Target, a ToxN/AbiQ family toxin of a type III toxin-antitoxin system: MSKFRFYHINEHYVSYLHSVDNKVQFNKGQRRPYLGVVLSINTLDYFVPLESPKANHANIKSGGPVLKLDGGKLGIMGFNNMIPVIPSCLIPFDIQQEVDEKYKNLLLNQLDFCNKNREIILHRAETTYQKVKSGKVPLYKKVCCNFEKLERKCQKYDPDYFKKKKIKASIPNPNDSKDSC

Starting design, a minibinder of 70 residues: LPGGISREEFKRRSDVWAEEKSKELAEALKEEIEASGEKFTAEDYDEYATVLKFYLLEQGDEFLEEVARQ

Predicted structure:
């Protein structure tokens, strides 16, 4: 098994997936870190977003689709928001290029924790996927992405599909929008 | 922010909403599970409400950050 790595994911690809399922998190202008590969299924690889530590994480338990990293000292991962990513949309994340030393050290510690806990992470990703697919676990259906829908829709993504690679502030009425072609 | 409220006030209103909504969702899920013949303990309820509140707060935070960037 390969070690986990961090990635950024193409901004327009994540926006496309969000348009398919609003449980897909916003990508923070391509700056959100993702851990992968946490699951390989149906010829697709899954990546899970990370959260930095927040004060409101203290009273959240690890359980269900949620995993606290080092008791929450290193943040949290929500497998409910994991997404399938086609290879052309993966951007290697070079942690050593991070200029903020505190943030760089957080990322290195998060990655080390994840690689020391591979079995737990792989199991949590698999369990989350299967519970959503089953349709029989109401909590997972409520809080998780619709993984099988995303799998079908990501197969239709073309890197040239969104001609608007530069997202301007405010696009009027999304349901009436036309691509700027 | 929409309605002219501060970011601090928006976060406070979002927390109150998320607390109330998470309890409503946990009750609905409890009813669904018990209707299927499965047990749903008070510990299950507390865990579900907590996870749901976390989920709802994260979506509120993401929305707030997006608005601030515009």
């Amino acid at each position: 098994m390969s070690k986990f790595r961090f990635y950024h994911i193409n901004e327009h690809y994540v926006s496309y997936l969000h348009s398919v399922d609003n449980k897909v998190q916003f990508n923070k202008g391509q700056r959100r870190p993702y851990l992968g590969v946490v699951l390989s299924i149906n010829t697709l690889d899954y990546f899970v977003p990370l959260e930095s530590p927040k004060a409101n994480h203290a009273n959240i338990k690890s359980g269900g689709p949620v995993l606290k990293l080092d008791g929450g000292k290193l943040g949290i991962m929500g497998f409910n928001n994991m997404i399938p990513v086609i290879p052309s949309c993966l951007i290697p994340f070079d942690i050593q290029q991070e200029v903020d030393e505190k943030y760089k050290n957080l990322l290195l510690n998060q990655l080390d924790f994840c690689n020391k806990n591979r079995e737990i992470i792989l199991h949590r990703a698999e369990t989350t996927y299967q519970k959503v697919k089953s349709g029989k676990v109401p909590l997972y259906k409520k809080v998780c992405c619709n993984f099988e829908k995303l799998e079908r829709k990501c197969q239709k993504y073309d890197p040239d599909y969104f001609k608007k690679k530069k997202i301007k502030a405010s696009i009027p009425n999304p349901n009436d929008s036309k691509d700027s072609c | 922010l929409p309605g002219g409220i501060s970011r601090e006030e928006f976060k406070r209103r979002s927390d109150v909403w998320a607390e109330e909504k998470s309890k409503e969702l946990a009750e609905a899920l409890k009813e669904e599970i018990e209707a299927s013949g499965e047990k749903f303990t008070a510990e299950d309820y507390d865990e579900y409400a907590t996870v749901l509140k976390f989920y709802l707060l994260e979506q509120g935070d993401e929305f707030l950050e997006e608005v601030a960037r515009q």

The site on the target combined hydrophobic side chains (F26, I60, V66, I76, P138, L139 and V143) with charged and polar ones, including R32, E51, K54, N80 and N81. The binder met it mainly through helix 2, while helix 1 rested against target P138 and L139. Every structure here, and every gain, loss or neutral effect, was computed rather than measured.

## Round 1: Y48->L

Y48->L, in helix 2 of the binder, was expected to lower affinity relative to the starting design. The tyrosine had rested against target L139, and a smaller leucine may have covered it less well. The variant could not be placed reliably on the target, so its contacts were unknown.

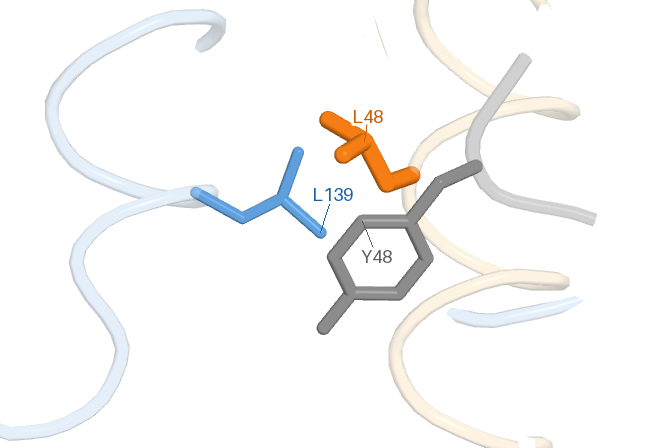
Y48->L near target L139, with the old side chain in gray, the new one in orange and target residues in blue. Dashes in these pictures mark polar contacts in a single prediction; the description keeps to bonds found in a majority of the models.

## Round 2: Q70->L

Q70->L, at the binder's C-terminus, appeared detrimental to predicted binding. The glutamine had made no consistent contact with the target, and the variant's placement was uncertain, so the contacts did not explain the loss.

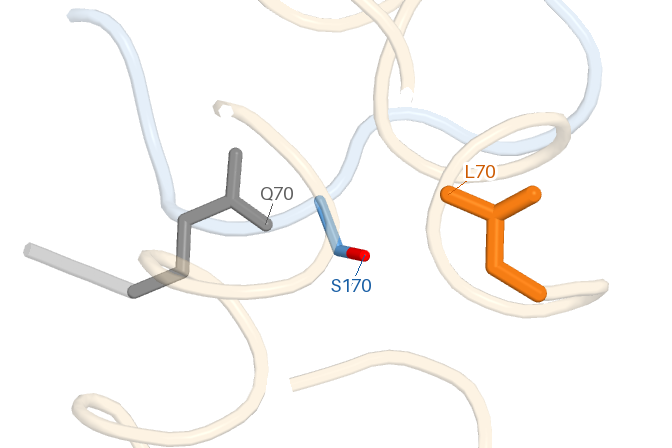
Q70->L with target S170, the variant superimposed on the earlier design's pose.

## Round 3: E32->K/Y48->L

In this binder, E32->K/Y48->L reduced modelled binding. E32 in helix 1 had touched target P138, next to the L139 met by binder Y48. No dependable complex emerged, and since Y48->L had already lost alone, the effect of the charge reversal stayed unclear.

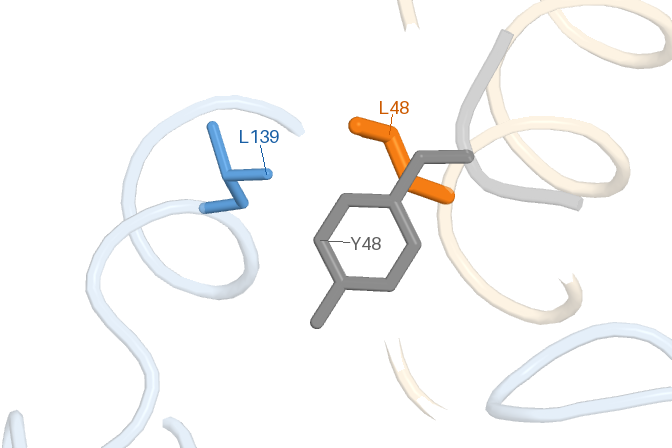
The Y48->L swap of this pair, with target L139.

## Round 4: Q59->Y

The binding prediction for Q59->Y, in helix 2, was a loss. The glutamine had no regular partner on the target, and the bulkier tyrosine variant had no well-defined binding mode, which left the cause open.

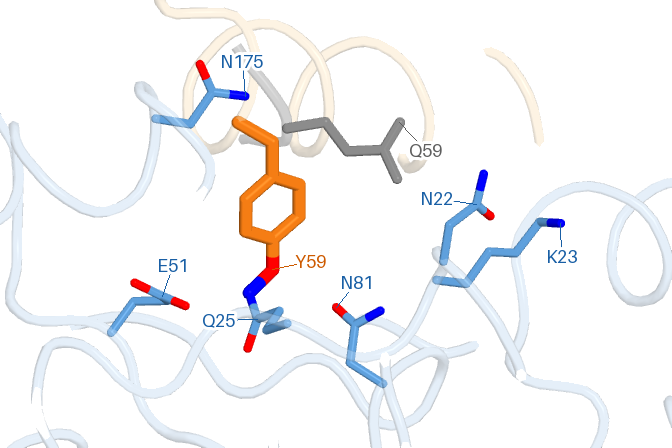
Q59->Y among target N22, K23, Q25, E51, N81 and N175.

## Round 5: Y55->D/R69->D

Carrying Y55->D/R69->D, the binder formed a predicted interaction weaker than that of the starting design. In helix 2, Y55 had lain against target K23 and V143, while R69 only grazed target K28. Removing the ring or adding negative charge could have been responsible, but the swaps came together and gave no trustworthy structure.

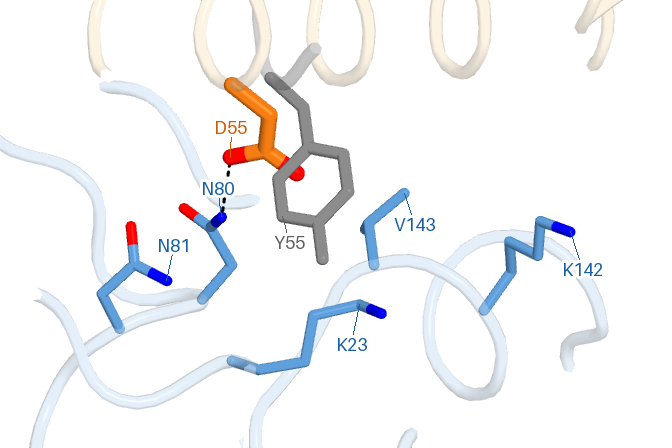
Y55->D with target K23, N80, N81, K142 and V143.

## Round 6: E62->M

E62->M, in helix 2, was expected to leave affinity about intact. The glutamate had touched target F26 and formed a salt bridge with target R32, whereas methionine lay against target N22. Binder Q59 gained a hydrogen bond to the backbone of target K23, while binder D61 lost its salt bridge with target K54. These changes may have balanced out, and the starting design remained the best design so far.

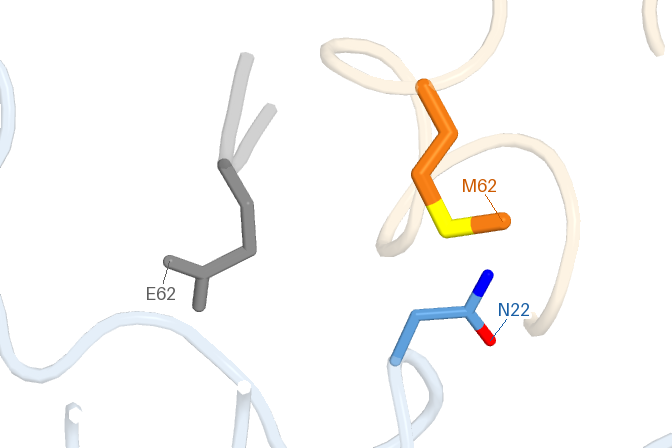
E62->M with target N22, the old binder superimposed on the new pose.

## Round 7: E58->Q

E58->Q, in helix 2, appeared highly beneficial to predicted binding. The glutamate had held its negative charge close to that of target E51. Glutamine, similar in size but neutral and able to donate hydrogen bonds, bonded to target E51, N80 and N81. The swap probably turned a repulsion into a polar fit, and binder K53, F54 and E65 gained packing as well. This variant became the best design so far.

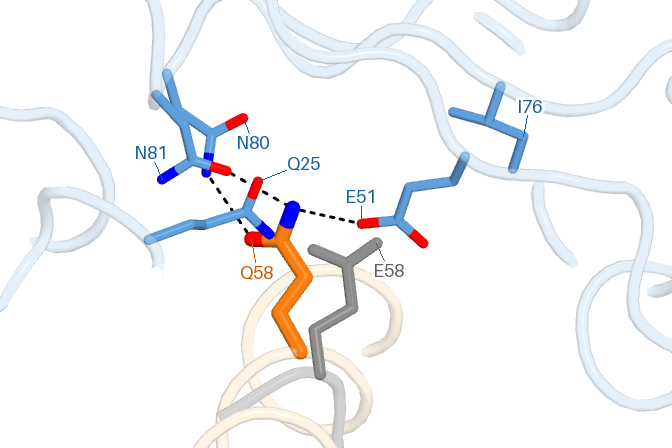
E58->Q with target Q25, E51, I76, N80 and N81.

## Round 8: L57->F

Added to that design, L57->F boosted modelled binding. The leucine in helix 2 had touched target N56, and phenylalanine kept that contact while reaching target I60. The larger ring plausibly covered more hydrophobic surface. Binder K53 also gained packing and a backbone hydrogen bond with target N59, and the swap was carried forward.

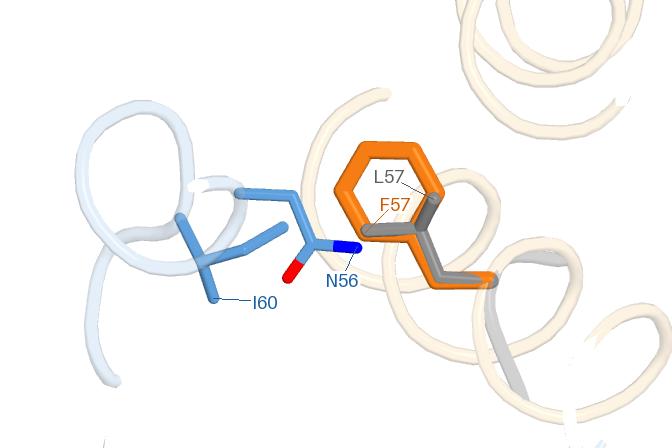
L57->F with target N56 and I60.

## Round 9: V51->T

The binding prediction for V51->T, in helix 2, was essentially no change. Valine had sat against target P65, V66 and L139, and threonine gave up only V66 among these, although binder T50 and K53 also lost some packing. Its similar branched shape may have made the polar hydroxyl tolerable. The best design so far kept valine.

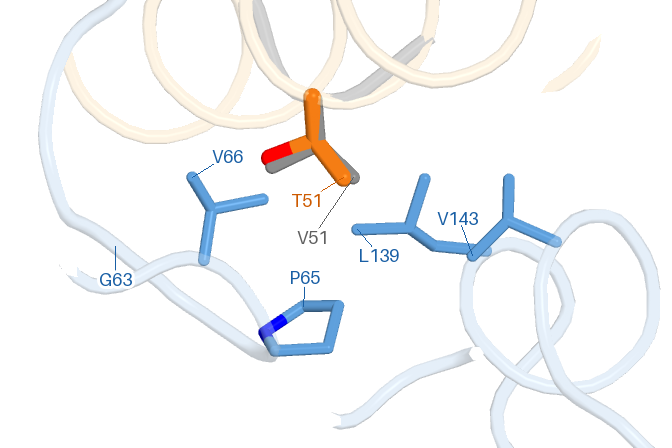
V51->T with target G63, P65, V66, L139 and V143.

## Round 10: L52->Y

With L52->Y in helix 2, the binder's predicted interaction was weaker than that of the best design so far. Leucine had contacted target L139 and K142. Tyrosine added target V143, but binder E32 came away from target P138, suggesting that the extra bulk disturbed the neighbouring fit.

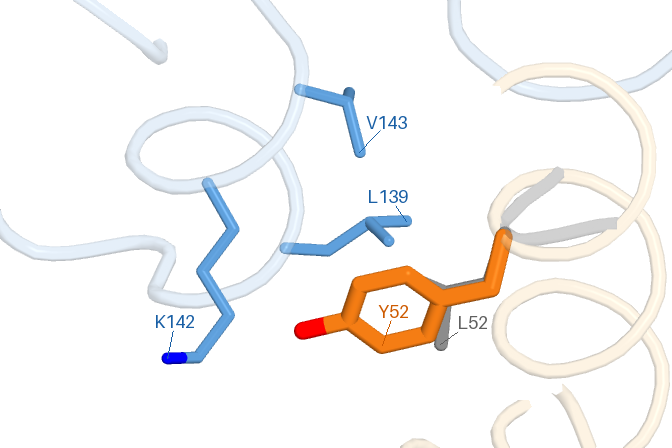
L52->Y with target L139, K142 and V143.

## Round 11: Y55->Q/E62->W

Y55->Q/E62->W was expected to lower affinity sharply. Binder Q55 still touched target V143 and hydrogen-bonded to its backbone, but no longer reached target K23. Binder E62 had lain against target Q25 and F26, bonded to the F26 backbone and paired with target R32. Tryptophan offered only packing, against target H18 and F26. Either swap could have contributed to the loss.

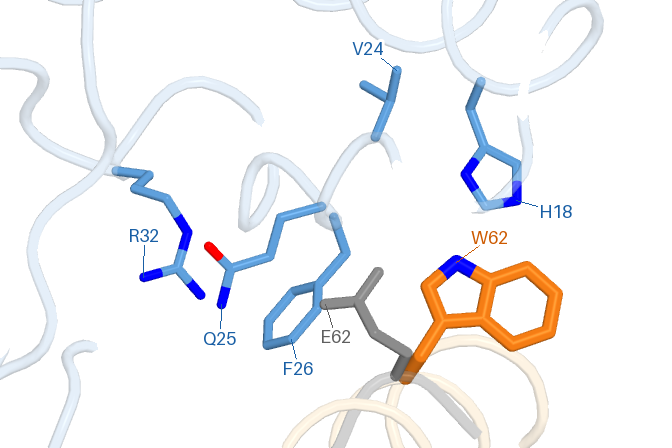
E62->W with target H18, V24, Q25, F26 and R32.

## Round 12: E62->Y

E62->Y appeared detrimental to computed binding. Like tryptophan, tyrosine leaned on target H18 and F26, giving up the Q25 contact, the F26 backbone hydrogen bond and the R32 salt bridge. Aromatic packing seemed a poor substitute for those interactions in this design, although methionine had been tolerated in the starting one.

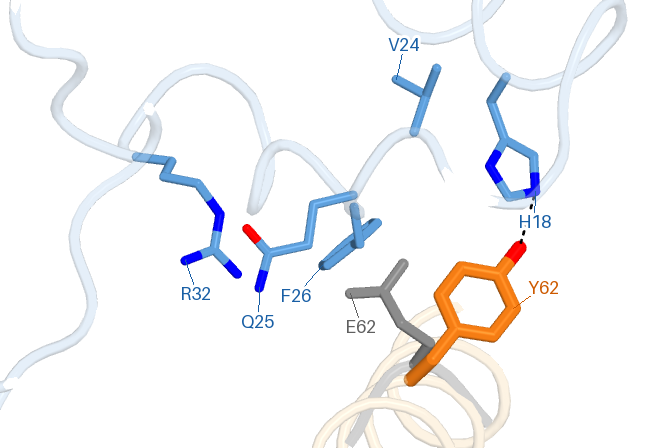
E62->Y with target H18, V24, Q25, F26 and R32.

## Round 13: I33->V/E62->Q

In this binder, I33->V/E62->Q improved predicted binding. In helix 1, valine settled against target P138, which isoleucine had only brushed. Binder Q62 preserved the packing with target Q25 and F26 and the hydrogen bond to the F26 backbone. It lost the salt bridge to target R32, but binder E65 took that over and also bonded to the backbone of target K28.

Elsewhere, binder T50 traded its packing for a hydrogen bond to the backbone of target K61. Neither swap was tested alone, so the gain belonged to the pair, and both entered the best design so far.

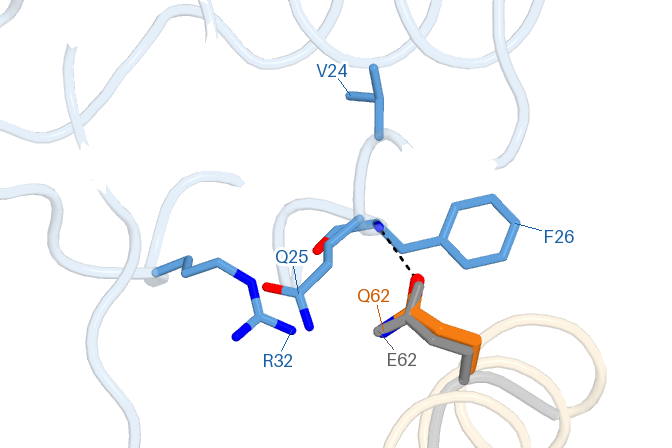
E62->Q with target V24, Q25, F26 and R32.

## Round 14: V33->W/F57->D

The binding prediction for V33->W/F57->D was a large loss. Tryptophan kept target P138 and added target V137. Aspartate formed a salt bridge with target K54 and a hydrogen bond to target N56, but gave up the ring's packing against N56 and I60 and brought negative charge near target E51. That trade was a plausible cause, though the bulky tryptophan could not be ruled out.

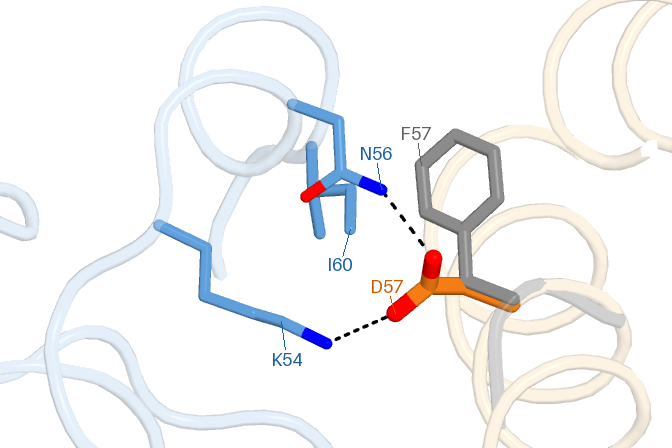
F57->D with target K54, N56 and I60.

## Round 15: Y55->I

Carrying Y55->I, the binder was predicted to interact far more weakly than the best design so far. Isoleucine retained target V143 but lost target K23. Binder Q58 also lost its hydrogen bond to target N80, and binder Q62 its contact with target Q25. The longer tyrosine may have both bridged K23 and V143 and helped seat its polar neighbours.

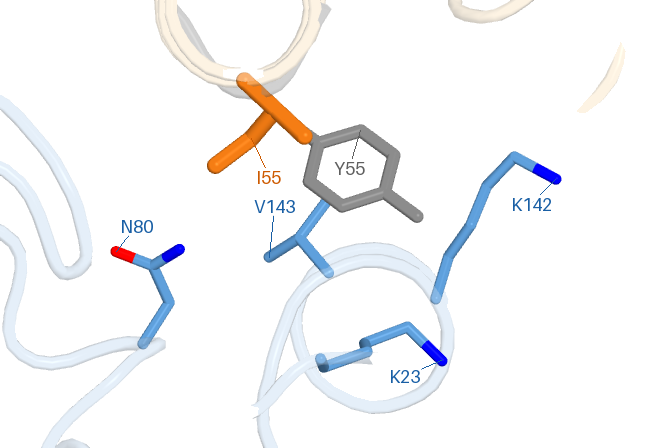
Y55->I with target K23, N80, K142 and V143.

## Round 16: L52->Y

L52->Y, now in the design carrying V33 and Q62, was expected to lower affinity greatly. Leucine here touched only target L139, while tyrosine also reached target K142 and V143. Binder E32 again left target P138, and binder E47 and T50 lost their hydrogen bonds to the backbone of target G64 and K61. The ring apparently gained local contacts at the expense of the wider fit.

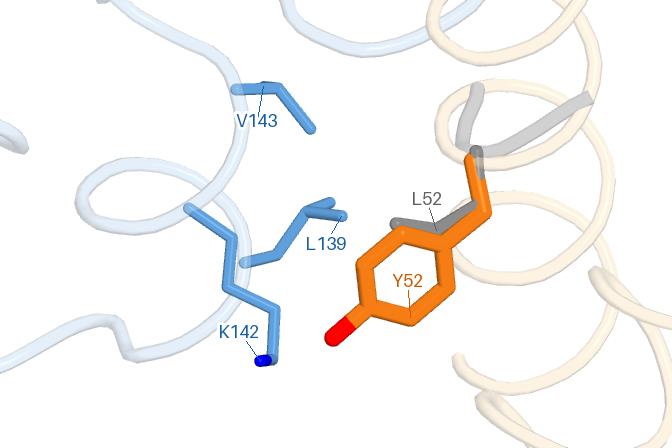
L52->Y with target L139, K142 and V143.

## Round 17: V51->M

V51->M appeared strongly detrimental to modelled binding. Valine had nestled among target P65, V66, L139 and V143, and methionine exchanged V66 for target Y140. Binder L29, E32 and V33 all lost contact with target P138, suggesting that the longer side chain pushed helix 1 away.

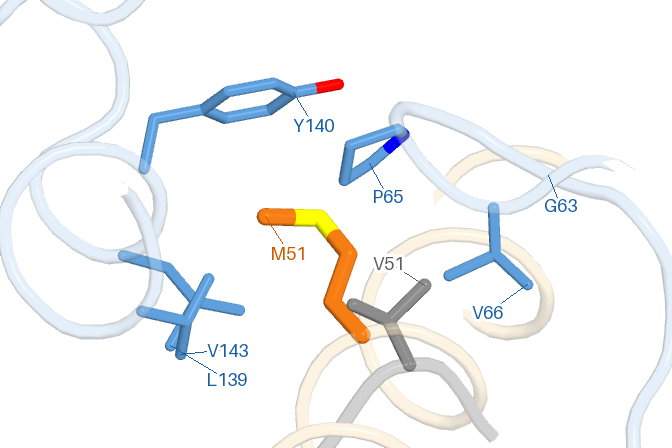
V51->M with target G63, P65, V66, L139, Y140 and V143.

## The best design and what the target wants

The best design overall came from round 13 and carried I33->V/L57->F/E58->Q/E62->Q. It had a confidently modelled interface and was predicted to bind far better than the starting design.

Final sequence: LPGGISREEFKRRSDVWAEEKSKELAEALKEEVEASGEKFTAEDYDEYATVLKFYLFQQGDQFLEEVARQ

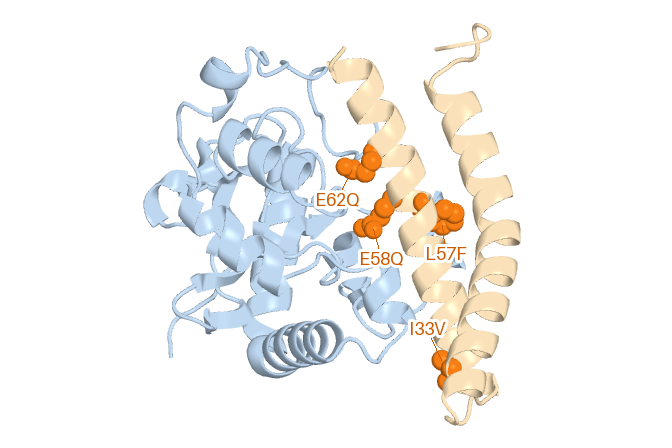
The whole final complex, with the target in pale blue, the binder in pale orange and the side chains that differ from the start as orange spheres.

The predictions favored an interface carried by helix 2, with a neutral amide at binder position 58 facing target E51, N80 and N81. Around it they favored aromatic side chains: F57 against target N56 and I60, and Y55 between target K23 and V143. Binder F54, never varied, covered target I60, V66 and I76.

Near target P138 and L139, the predictions favored keeping binder Y48 and L52, with a small branched residue, valine or threonine, at position 51. Position 62 suited glutamate or glutamine, both able to hydrogen-bond to the backbone of target F26. The glutamine was favored together with V33, with binder E65 supplying the charge for target R32.

The predictions argued against negative charge at binder position 58, and possibly 57, close to target E51. They also disfavored methionine at 51, tyrosine at 52 or 59, aromatic rings at 62, loss of the tyrosine at 48 or 55 and, for no evident reason, leucine at 70. A larger side chain was favored only where it added packing and left the surrounding contacts in place.